The target is a phage tail assembly protein, possibly a single domain of it.

Target sequence: MVQVRVHETPSAVAESPVKSDQVRDASGRVITLRELDPVQESRLTVAVGPEMAINVMYMNMYAFPAAAVADIDGEEYPLPQNPKQIEGMLAILGKSGLKAISASLRARAKDEDDEATATAAKN

Starting nanobody, numbered sequentially along the chain rather than by an antibody scheme: QVQLQESGGGLVQPGGSLRLSCAASGSSFSFSYMGWYRQAPGKQRELVAAIVLGILIGYADSVKGRFTISRDNAKNTVYLQMNSLKPEDTAVYYCTAATSGYAGEYWGQGTQVTVSS

Computed backbone of the complex, before any changes:
């Protein structure tokens, strides 16, 4: 008697899925992002100081991405309160973390822009 | 899509004045940042003036006291009043705006300002 068994290939253990407010960077860290409200944006503007706050390239490339980090692998981070804390977060993120956050922020902005355009077209 | 359109550039004699305007279209966004940069031939683009959160106003040292930035939130329009113009103010002036630091900024196509006798 020949017994033939069909084995399903064991599924690879998948990493836990990320939530909609999270990104996974190239090093595998799960970064939870906060959305800044106007009060928090005002606080960030104070934190960077008036000379850097008017530099839109610095704010978009570095300050806002650093401020967006709420949590990395379960470790919570508050909104940065000074340039040293911004630099500290950038050092923690490195190129991989910053790239993942920047890509996520650009994707969110595109979705909002597309919805605004669609709403205008309906009117 | 958001589009920024500059206007008001031109040729002016030293000591003269120009008023630049930049209107945002294609969006109902409230911009937290609006500002002006300029680029002279052979030079890097440099900040001229900006309004952040409607309250923080900054100017490059070279234009303080001569240039005034203002904005009309209802029209999503930013203005640059340029007085006492000098030949070194000759540049292409670019409008920029941002709704949030998460996504980057928008740029206009630029308007030429030429200050020459």
């Amino acid at each position: 008697m020949v017994q033939v068994r069909v084995h399903e290939t064991p599924s690879a253990v998948a990493e836990s899925p990320v939530k909609s407010d999270q990104v996974r960077d190239a090093s595998g860290r799960v970064i939870t992002l906060r959305e800044l409200d106007p009060v928090q944006e005002s606080r960030l503007t104070v934190a960077v100081g008036p000379e850097m706050a008017i530099n839109v390239m610095y704010m978009n490339m570095y300050a806002f991405p650093a401020a967006a980090v709420a949590d990395i692998d379960g470790e919570e981070y508050p909104l940065p309160q000074n340039p040293k804390q911004i630099e500290g977060m950038l050092a923690i993120l490195g190129k991989s973390g910053l790239k993942a956050i920047s890509a996520s922020l650009r994707a969110r902005a595109k979705d909002e822009d597309d919805e605004a355009t669609a709403t205008a077209a309906k009117n | 899509q958001v589009q920024l359109q500059e206007s008001g550039g031109g040729l002016v004699q030293p000591g003269g004045s120009l008023r630049l305007s930049c209107a945002a279209s294609g969006s109902s966004f409230s911009f937290s940042y609006m500002g002006w940069y300029r680029q002279a031939p052979g030079k890097q683009r440099e900040l001229v003036a900006a309004i952040v959160l409607g309250i923080l106003i900054g100017y490059a040292d070279s234009v303080k006291g001569r240039f005034t930035i203002s904005r009309d939130n209802a029209k999503n329009t930013v203005y640059l009043q340029m007085n006492s113009l000098k030949p070194e103010d000759t540049a292409v002036y670019y409008c920029t705006a941002a709704t949030s630091g998460y996504a980057g900024e928008y740029w206009g196509q630029g308007t030429q300002v030429t200050v020459s006798s």

Every structure and binding effect described here is inferred by computation, and none has been observed experimentally.

## Mutant 1: Tyr33Trp

Checked in silico against the starting design, our baseline, Tyr33Trp looks like a wash. In the binder's CDR1, Tyr33 hydrogen-bonds to the backbone of target Ile54 and lies against Ile54 and Val56. The larger tryptophan bonds to the backbone of target Ala53 instead, keeps Val56, and reaches Met59 and Phe64. Both rings combine a hydrogen-bond donor with a broad nonpolar face, so the gains and losses may simply cancel. Tyr33 stays.

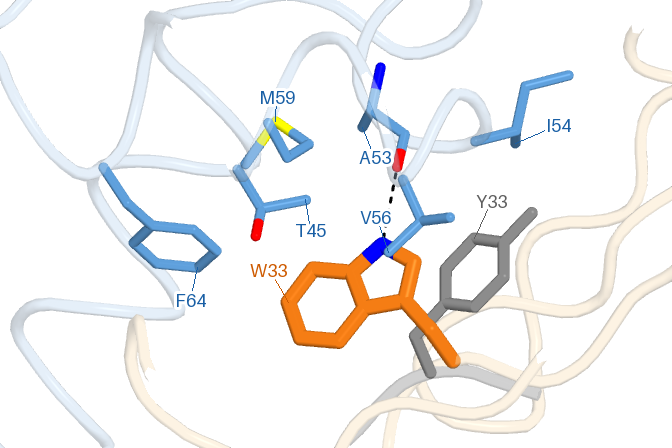
Tyr33Trp near target Ala53, Ile54, Val56, Met59 and Phe64, with the old side chain in gray, the new one in orange and target residues in blue. Here and below, any dashes link polar atoms that lie close in one sampled model; the discussion ignores those that don't recur across predictions.

## Mutant 2: Ala98Ile

It would seem that Ala98Ile leaves predicted affinity lower. Ala98, in CDR3, only grazes target Val56 and Asn60. With isoleucine there is no reliable model of the complex, so we have no new contacts to read. Perhaps a branched side chain needs more room than this position offers. We keep alanine.

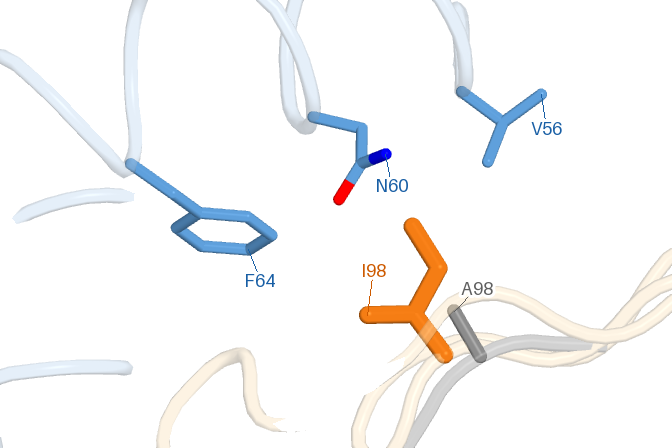
Ala98Ile beside target Val56, Asn60 and Phe64.

## Mutant 3: Phe29Lys, Ser32Lys, Tyr33Val, Glu105Asp

Introduce Phe29Lys, Ser32Lys, Tyr33Val and Glu105Asp together and you get a decline in predicted binding. In the baseline's CDR1, Phe29 rests on target Asp113 and Ala116, Ser32 brushes target Glu41, and Tyr33 holds target Ile54 and Val56. In CDR3, Glu105 touches target Val56 and hydrogen-bonds to Asn60. Valine lacks tyrosine's hydroxyl and aspartate is shorter than glutamate, so either could cost a hydrogen bond. The mutant cannot be placed with confidence, however, and no single change can be blamed. The baseline stands.

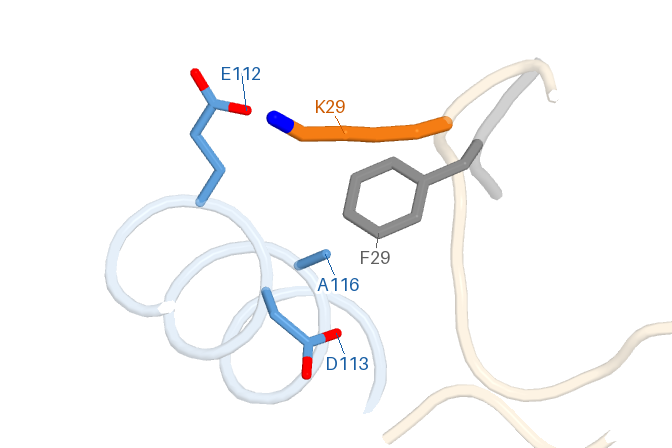
Phe29Lys near target Glu112, Asp113 and Ala116, with the mutant laid onto the earlier design's pose.

## Mutant 4: Gly104Asn

In silico, Gly104Asn appears to make little difference. Gly104, in CDR3, hydrogen-bonds through its backbone to target Asn60, whereas asparagine leans against target Arg106. There seems to be room for a side chain, but this polar one only exchanges one contact for another and is not retained.

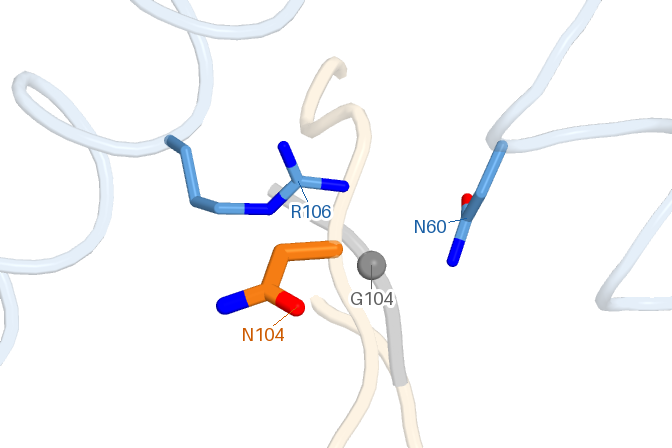
Gly104Asn with target Asn60 and Arg106.

## Mutant 5: Phe29Arg, Ala103Gly

Phe29Arg with Ala103Gly would seem to leave computed affinity higher. Arg29 gives up phenylalanine's contacts with target Asp113 and Ala116 and forms a salt bridge with target Glu112. A positive charge is a natural partner for this acidic stretch of helix. In CDR3, Gly103 skims target Leu105, Arg106 and Ala109 just as alanine does. The salt bridge is the more visible explanation, but glycine also frees the backbone, and the two effects are not separated. This mutant becomes the baseline.

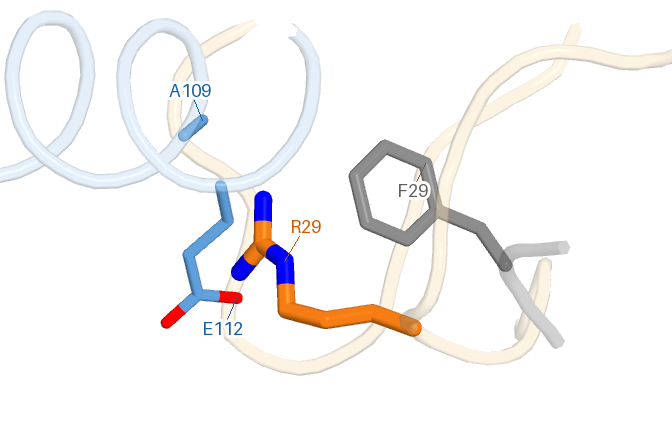
Phe29Arg near target Ala109 and Glu112, with the old binder laid onto the new pose.

## Mutant 6: Ser28Ala, Arg29Ile, Val52Ala, Tyr59Arg

Combine Ser28Ala, Arg29Ile, Val52Ala and Tyr59Arg and the result is a steep decline in predicted binding. Ser28 has no lasting contact to lose, but isoleucine cannot reproduce Arg29's salt bridge with target Glu112. In CDR2, Val52 sits against target Ile54 and Tyr59 just reaches it, so their replacements shrink one neighbour of that hydrophobic residue and put a charge on another. With no dependable pose, these remain candidate explanations. None of the changes is kept.

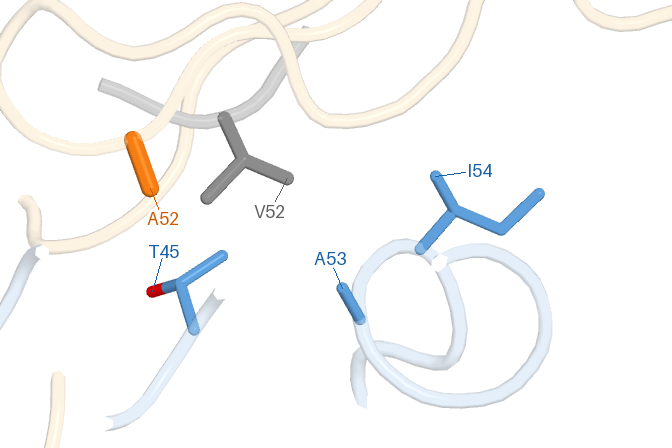
Val52Ala near target Thr45, Ala53 and Ile54.

## Mutant 7: Gly104Leu

Checked in silico, Gly104Leu looks like a major binder upgrade. In the current baseline, Gly104 makes only slight contact with target Asn60. Leucine lies against target Arg106 and Lys110, and the neighbouring binder Gly103 gains a backbone hydrogen bond to Asn60.

Remember that arginine and lysine carry their charges on long hydrocarbon stems, which can offer a surface for nonpolar packing. That may be why leucine helps where asparagine, on the earlier baseline, does not. Leu104 joins the baseline.

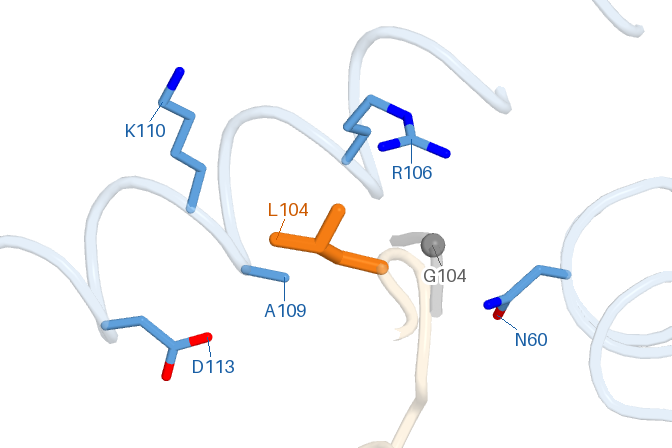
Gly104Leu among target Asn60, Arg106, Ala109, Lys110 and Asp113.

## Mutant 8: Ser100Phe

It would seem that Ser100Phe leaves modelled affinity lower. Ser100, in CDR3, hydrogen-bonds to target Glu41, while phenylalanine turns to the hydrophobic target residues Met59 and Phe64. Binder Tyr102, which lies on that same patch in the baseline, now meets target Ala109 and Glu112. Binder Arg29 loses its packing against Glu112, and binder Val2 and Gly26 lose hold of target Asp113 and Thr117. In this setting, the ring apparently does not repay the lost hydrogen bond and the rearrangement. The baseline is unchanged.

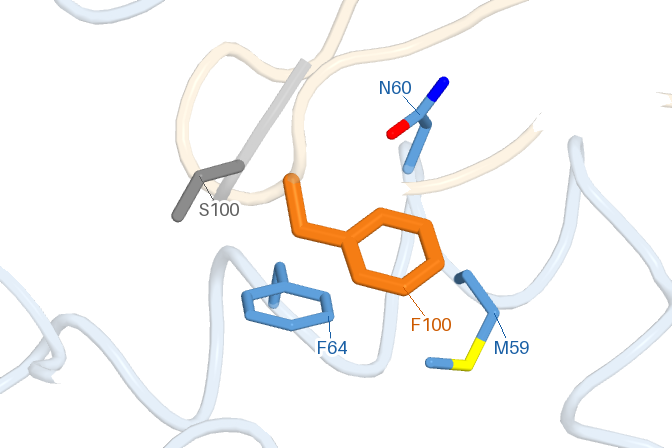
Ser100Phe near target Met59, Asn60 and Phe64, with the old binder laid onto the new pose.

## Mutant 9: Leu56Thr, Ser100Phe

Introduce Leu56Thr alongside Ser100Phe and you get a large drop in predicted binding. Phe100 behaves much as before. In CDR2, Leu56 covers Pro50 and Ile54 in a target loop, whereas the shorter, more polar threonine only skims target Thr45. Because this pair fares worse than Ser100Phe alone on the same baseline, the extra cost probably comes from uncovering that loop. We discard the pair.

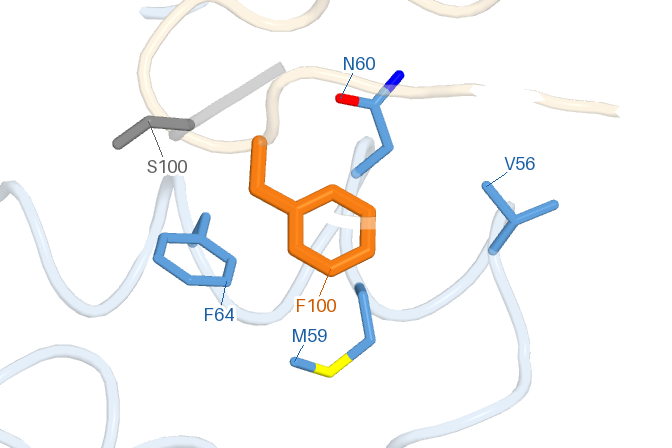
Ser100Phe near target Val56, Met59, Asn60 and Phe64, with the old binder laid onto the new pose.

## Mutant 10: Tyr102Phe, Gly103Asp, Glu105Asp, Tyr106Gly

Tested in silico, the CDR3 set Tyr102Phe, Gly103Asp, Glu105Asp and Tyr106Gly looks like a severe downgrade. In the baseline, Tyr102 covers target Val56, Met59, Asn60 and Phe64. Gly103 and Glu105 both hydrogen-bond to target Asn60, and Tyr106 bonds to target Asp113. The mutant strips a hydroxyl, removes a ring, shortens one acid and adds another, and no trustworthy pose emerges. We cannot divide the loss among these changes, and keep none.

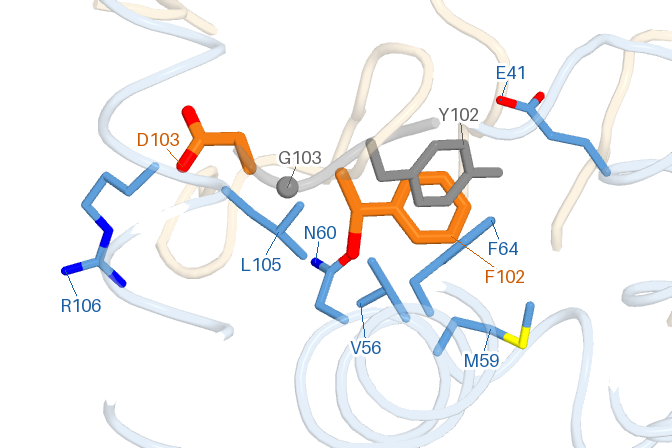
Tyr102Phe and Gly103Asp near target Glu41, Val56, Met59, Asn60, Phe64, Leu105 and Arg106.

## Mutant 11: Glu105Leu

Glu105Leu would seem to leave predicted affinity much lower. The binder's glutamate does two jobs, touching target Val56 with its stem and hydrogen-bonding to target Asn60 with its tip. Leucine keeps Val56 and adds target Met57, but its side chain cannot make the bond. Binder Tyr33 also loses its bond to the target Ile54 backbone. Extra nonpolar contact seems a poor substitute for these polar anchors, so Glu105 stays.

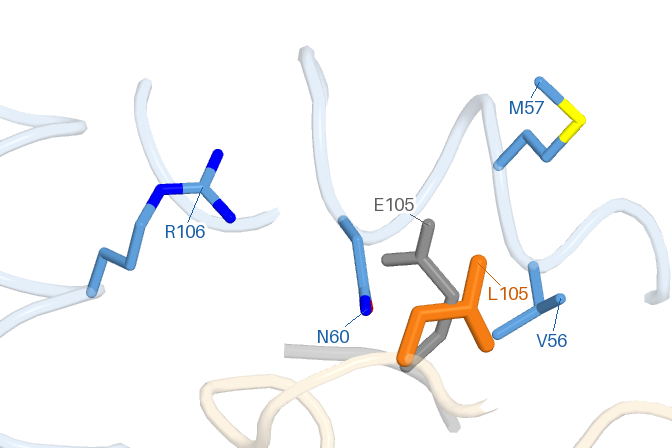
Glu105Leu with target Val56, Met57, Asn60 and Arg106.

## Mutant 12: Ile55Gly

Make the change Ile55Gly and predicted binding declines. Neither residue at this CDR2 position touches the target consistently, so direct contacts do not explain the result. Nearby, binder Leu53 loses target Glu41, and the binder's N-terminus loses target Asp113 and Thr117. Glycine may loosen a loop that isoleucine helps to shape. We retain Ile55.

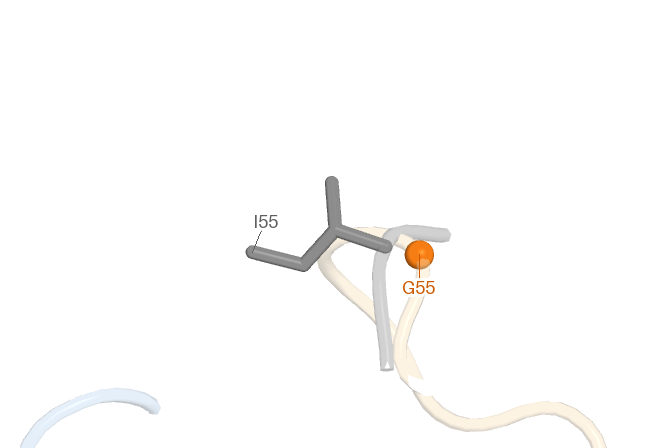
Ile55Gly, with no target residue close enough to be drawn.

## Mutant 13: Gly103Ser

Checked in silico, Gly103Ser looks like a binder downgrade. Serine preserves glycine's backbone hydrogen bond to target Asn60. Binder Tyr102 gains contact with target Leu105 and Arg106, while binder Gln1, Val2 and Gly26 lose theirs around target Asp113 and Thr117. The binder may be sitting a little differently, but the local contacts give no clear reason for the loss. Gly103 remains.

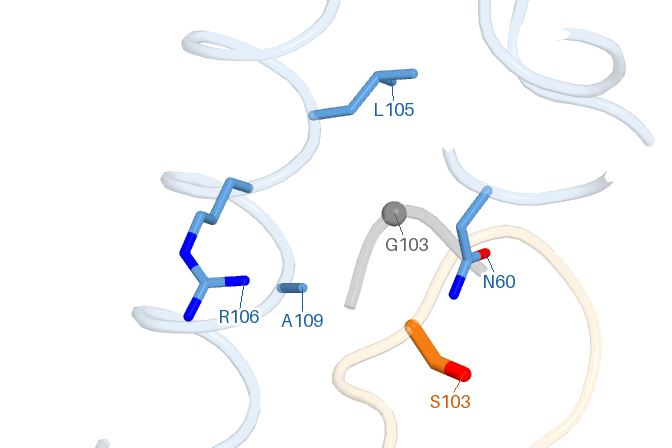
Gly103Ser near target Asn60, Leu105, Arg106 and Ala109.

## Mutant 14: Tyr33Ser, Gly103Leu

It would seem that Tyr33Ser with Gly103Leu leaves computed affinity far lower. Serine is probably too short to replace Tyr33's packing on target Ile54 and Val56 or its bond to the Ile54 backbone. Leucine adds bulk where Gly103 bonds to target Asn60. The mutant has no convincing pose, and this comparison alone cannot tell us which change matters. The baseline holds.

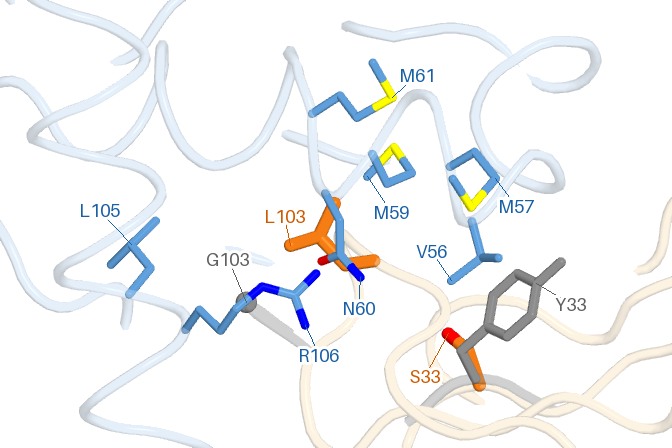
Gly103Leu and Tyr33Ser near target Val56, Met57, Met59, Asn60, Leu105 and Arg106, with the mutant laid onto the earlier design's pose.

## Mutant 15: Leu53Ser, Thr99Asp, Ser100Phe, Gly101Arg

Introduce Leu53Ser, Thr99Asp, Ser100Phe and Gly101Arg and you get an improvement in predicted binding. In CDR2, Ser53 trades leucine's packing on target Glu41, Ser42 and Thr45 for a hydrogen bond to Thr45, while binder Ile55 and Leu56 settle onto that helix. In CDR3, Asp99 just reaches target Asn60, where threonine makes no steady contact. Phe100 covers target Val56, Met59, Asn60 and Phe64, and Arg101 replaces glycine's backbone bond to target Glu41 with a salt bridge.

Recall that Ser100Phe alone gives up a bond to Glu41 and is unfavorable. Here Arg101 engages that acid, which may make the ring affordable, though no mutant isolates this effect. All four changes enter the baseline.

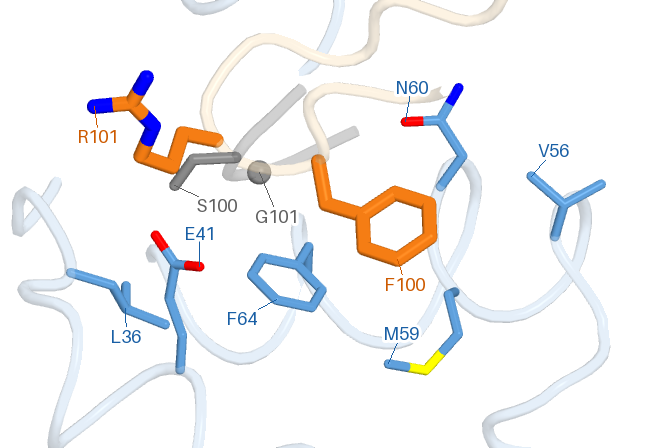
Ser100Phe and Gly101Arg near target Leu36, Glu41, Val56, Met59, Asn60 and Phe64, with the old binder laid onto the new pose.

## Mutant 16: Ser53Tyr, Gly103Leu

In silico, Ser53Tyr with Gly103Leu comes out about even. Tyr53 exchanges serine's hydrogen bond to target Thr45 for packing on Glu41 and Thr45. Leu103 keeps glycine's backbone bond to target Asn60, loses the one to Arg106, and fits against a target surface that includes Phe64, Pro65 and Leu105. Binder Phe100 and Arg101 meanwhile lose some packing.

Leucine can therefore be accommodated at binder position 103, which casts suspicion on Tyr33Ser in mutant 14, although the baselines differ. Neither change is adopted.

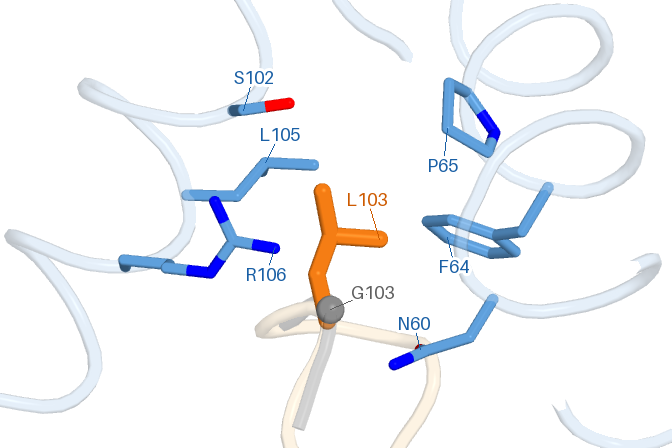
Gly103Leu among target Asn60, Phe64, Pro65, Ser102, Leu105 and Arg106.

## Mutant 17: Ser32Thr

Ser32Thr would seem to leave predicted affinity where it was. At this CDR1 position both residues only brush target Glu41, and the extra methyl group finds no new partner. We keep serine.

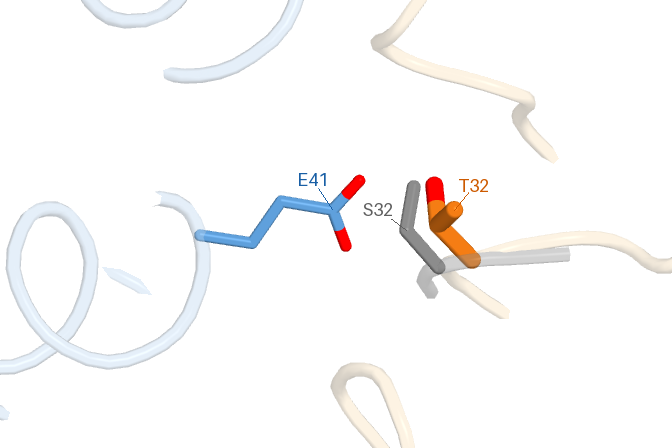
Ser32Thr beside target Glu41.

## What the target asks of a binder

The best design is mutant 15, which has a confidently modelled interface and is predicted to bind far better than the start. It carries Phe29Arg, Leu53Ser, Thr99Asp, Ser100Phe, Gly101Arg, Ala103Gly and Gly104Leu.

Final sequence: QVQLQESGGGLVQPGGSLRLSCAASGSSRSFSYMGWYRQAPGKQRELVAAIVSGILIGYADSVKGRFTISRDNAKNTVYLQMNSLKPEDTAVYYCTAADFRYGLEYWGQGTQVTVSS

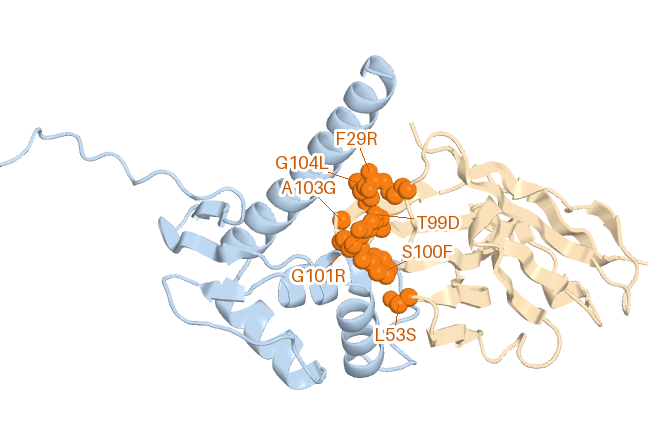
The whole final complex, with the target in pale blue, the binder in pale orange and side chains that differ from the start as orange spheres.

The predictions favor nonpolar cover for target Pro50, Ile54, Val56, Met59 and Phe64. The binder supplies it through an aromatic hydrogen-bond donor at position 33, framework Tyr37, Leu47 and Trp107, CDR2 Ala50, Val52 and Leu56, and Phe100. That last ring is favored only in a combination that also engages target Glu41. Leucine at binder position 104, against the target helix bearing Arg106 and Ala109, gives the clearest predicted gain from a single change.

Around this core, the models favor matched polar partners: binder Arg29 for target Glu112 and Asp113, binder Tyr102 for Glu112, and binder Arg101 for Glu41. Target Asn60 is best served by binder Glu105 and the backbone of binder residue 103. Binder positions 32 and 53 appear more forgiving.

The predictions argue against isoleucine at binder position 98, glycine at 55, serine at 103 and leucine at 105, and probably against shrinking Tyr33 or Leu56. Above all, they disfavor gaining nonpolar contact at the price of leaving target Asn60 or Glu41 short of a polar partner.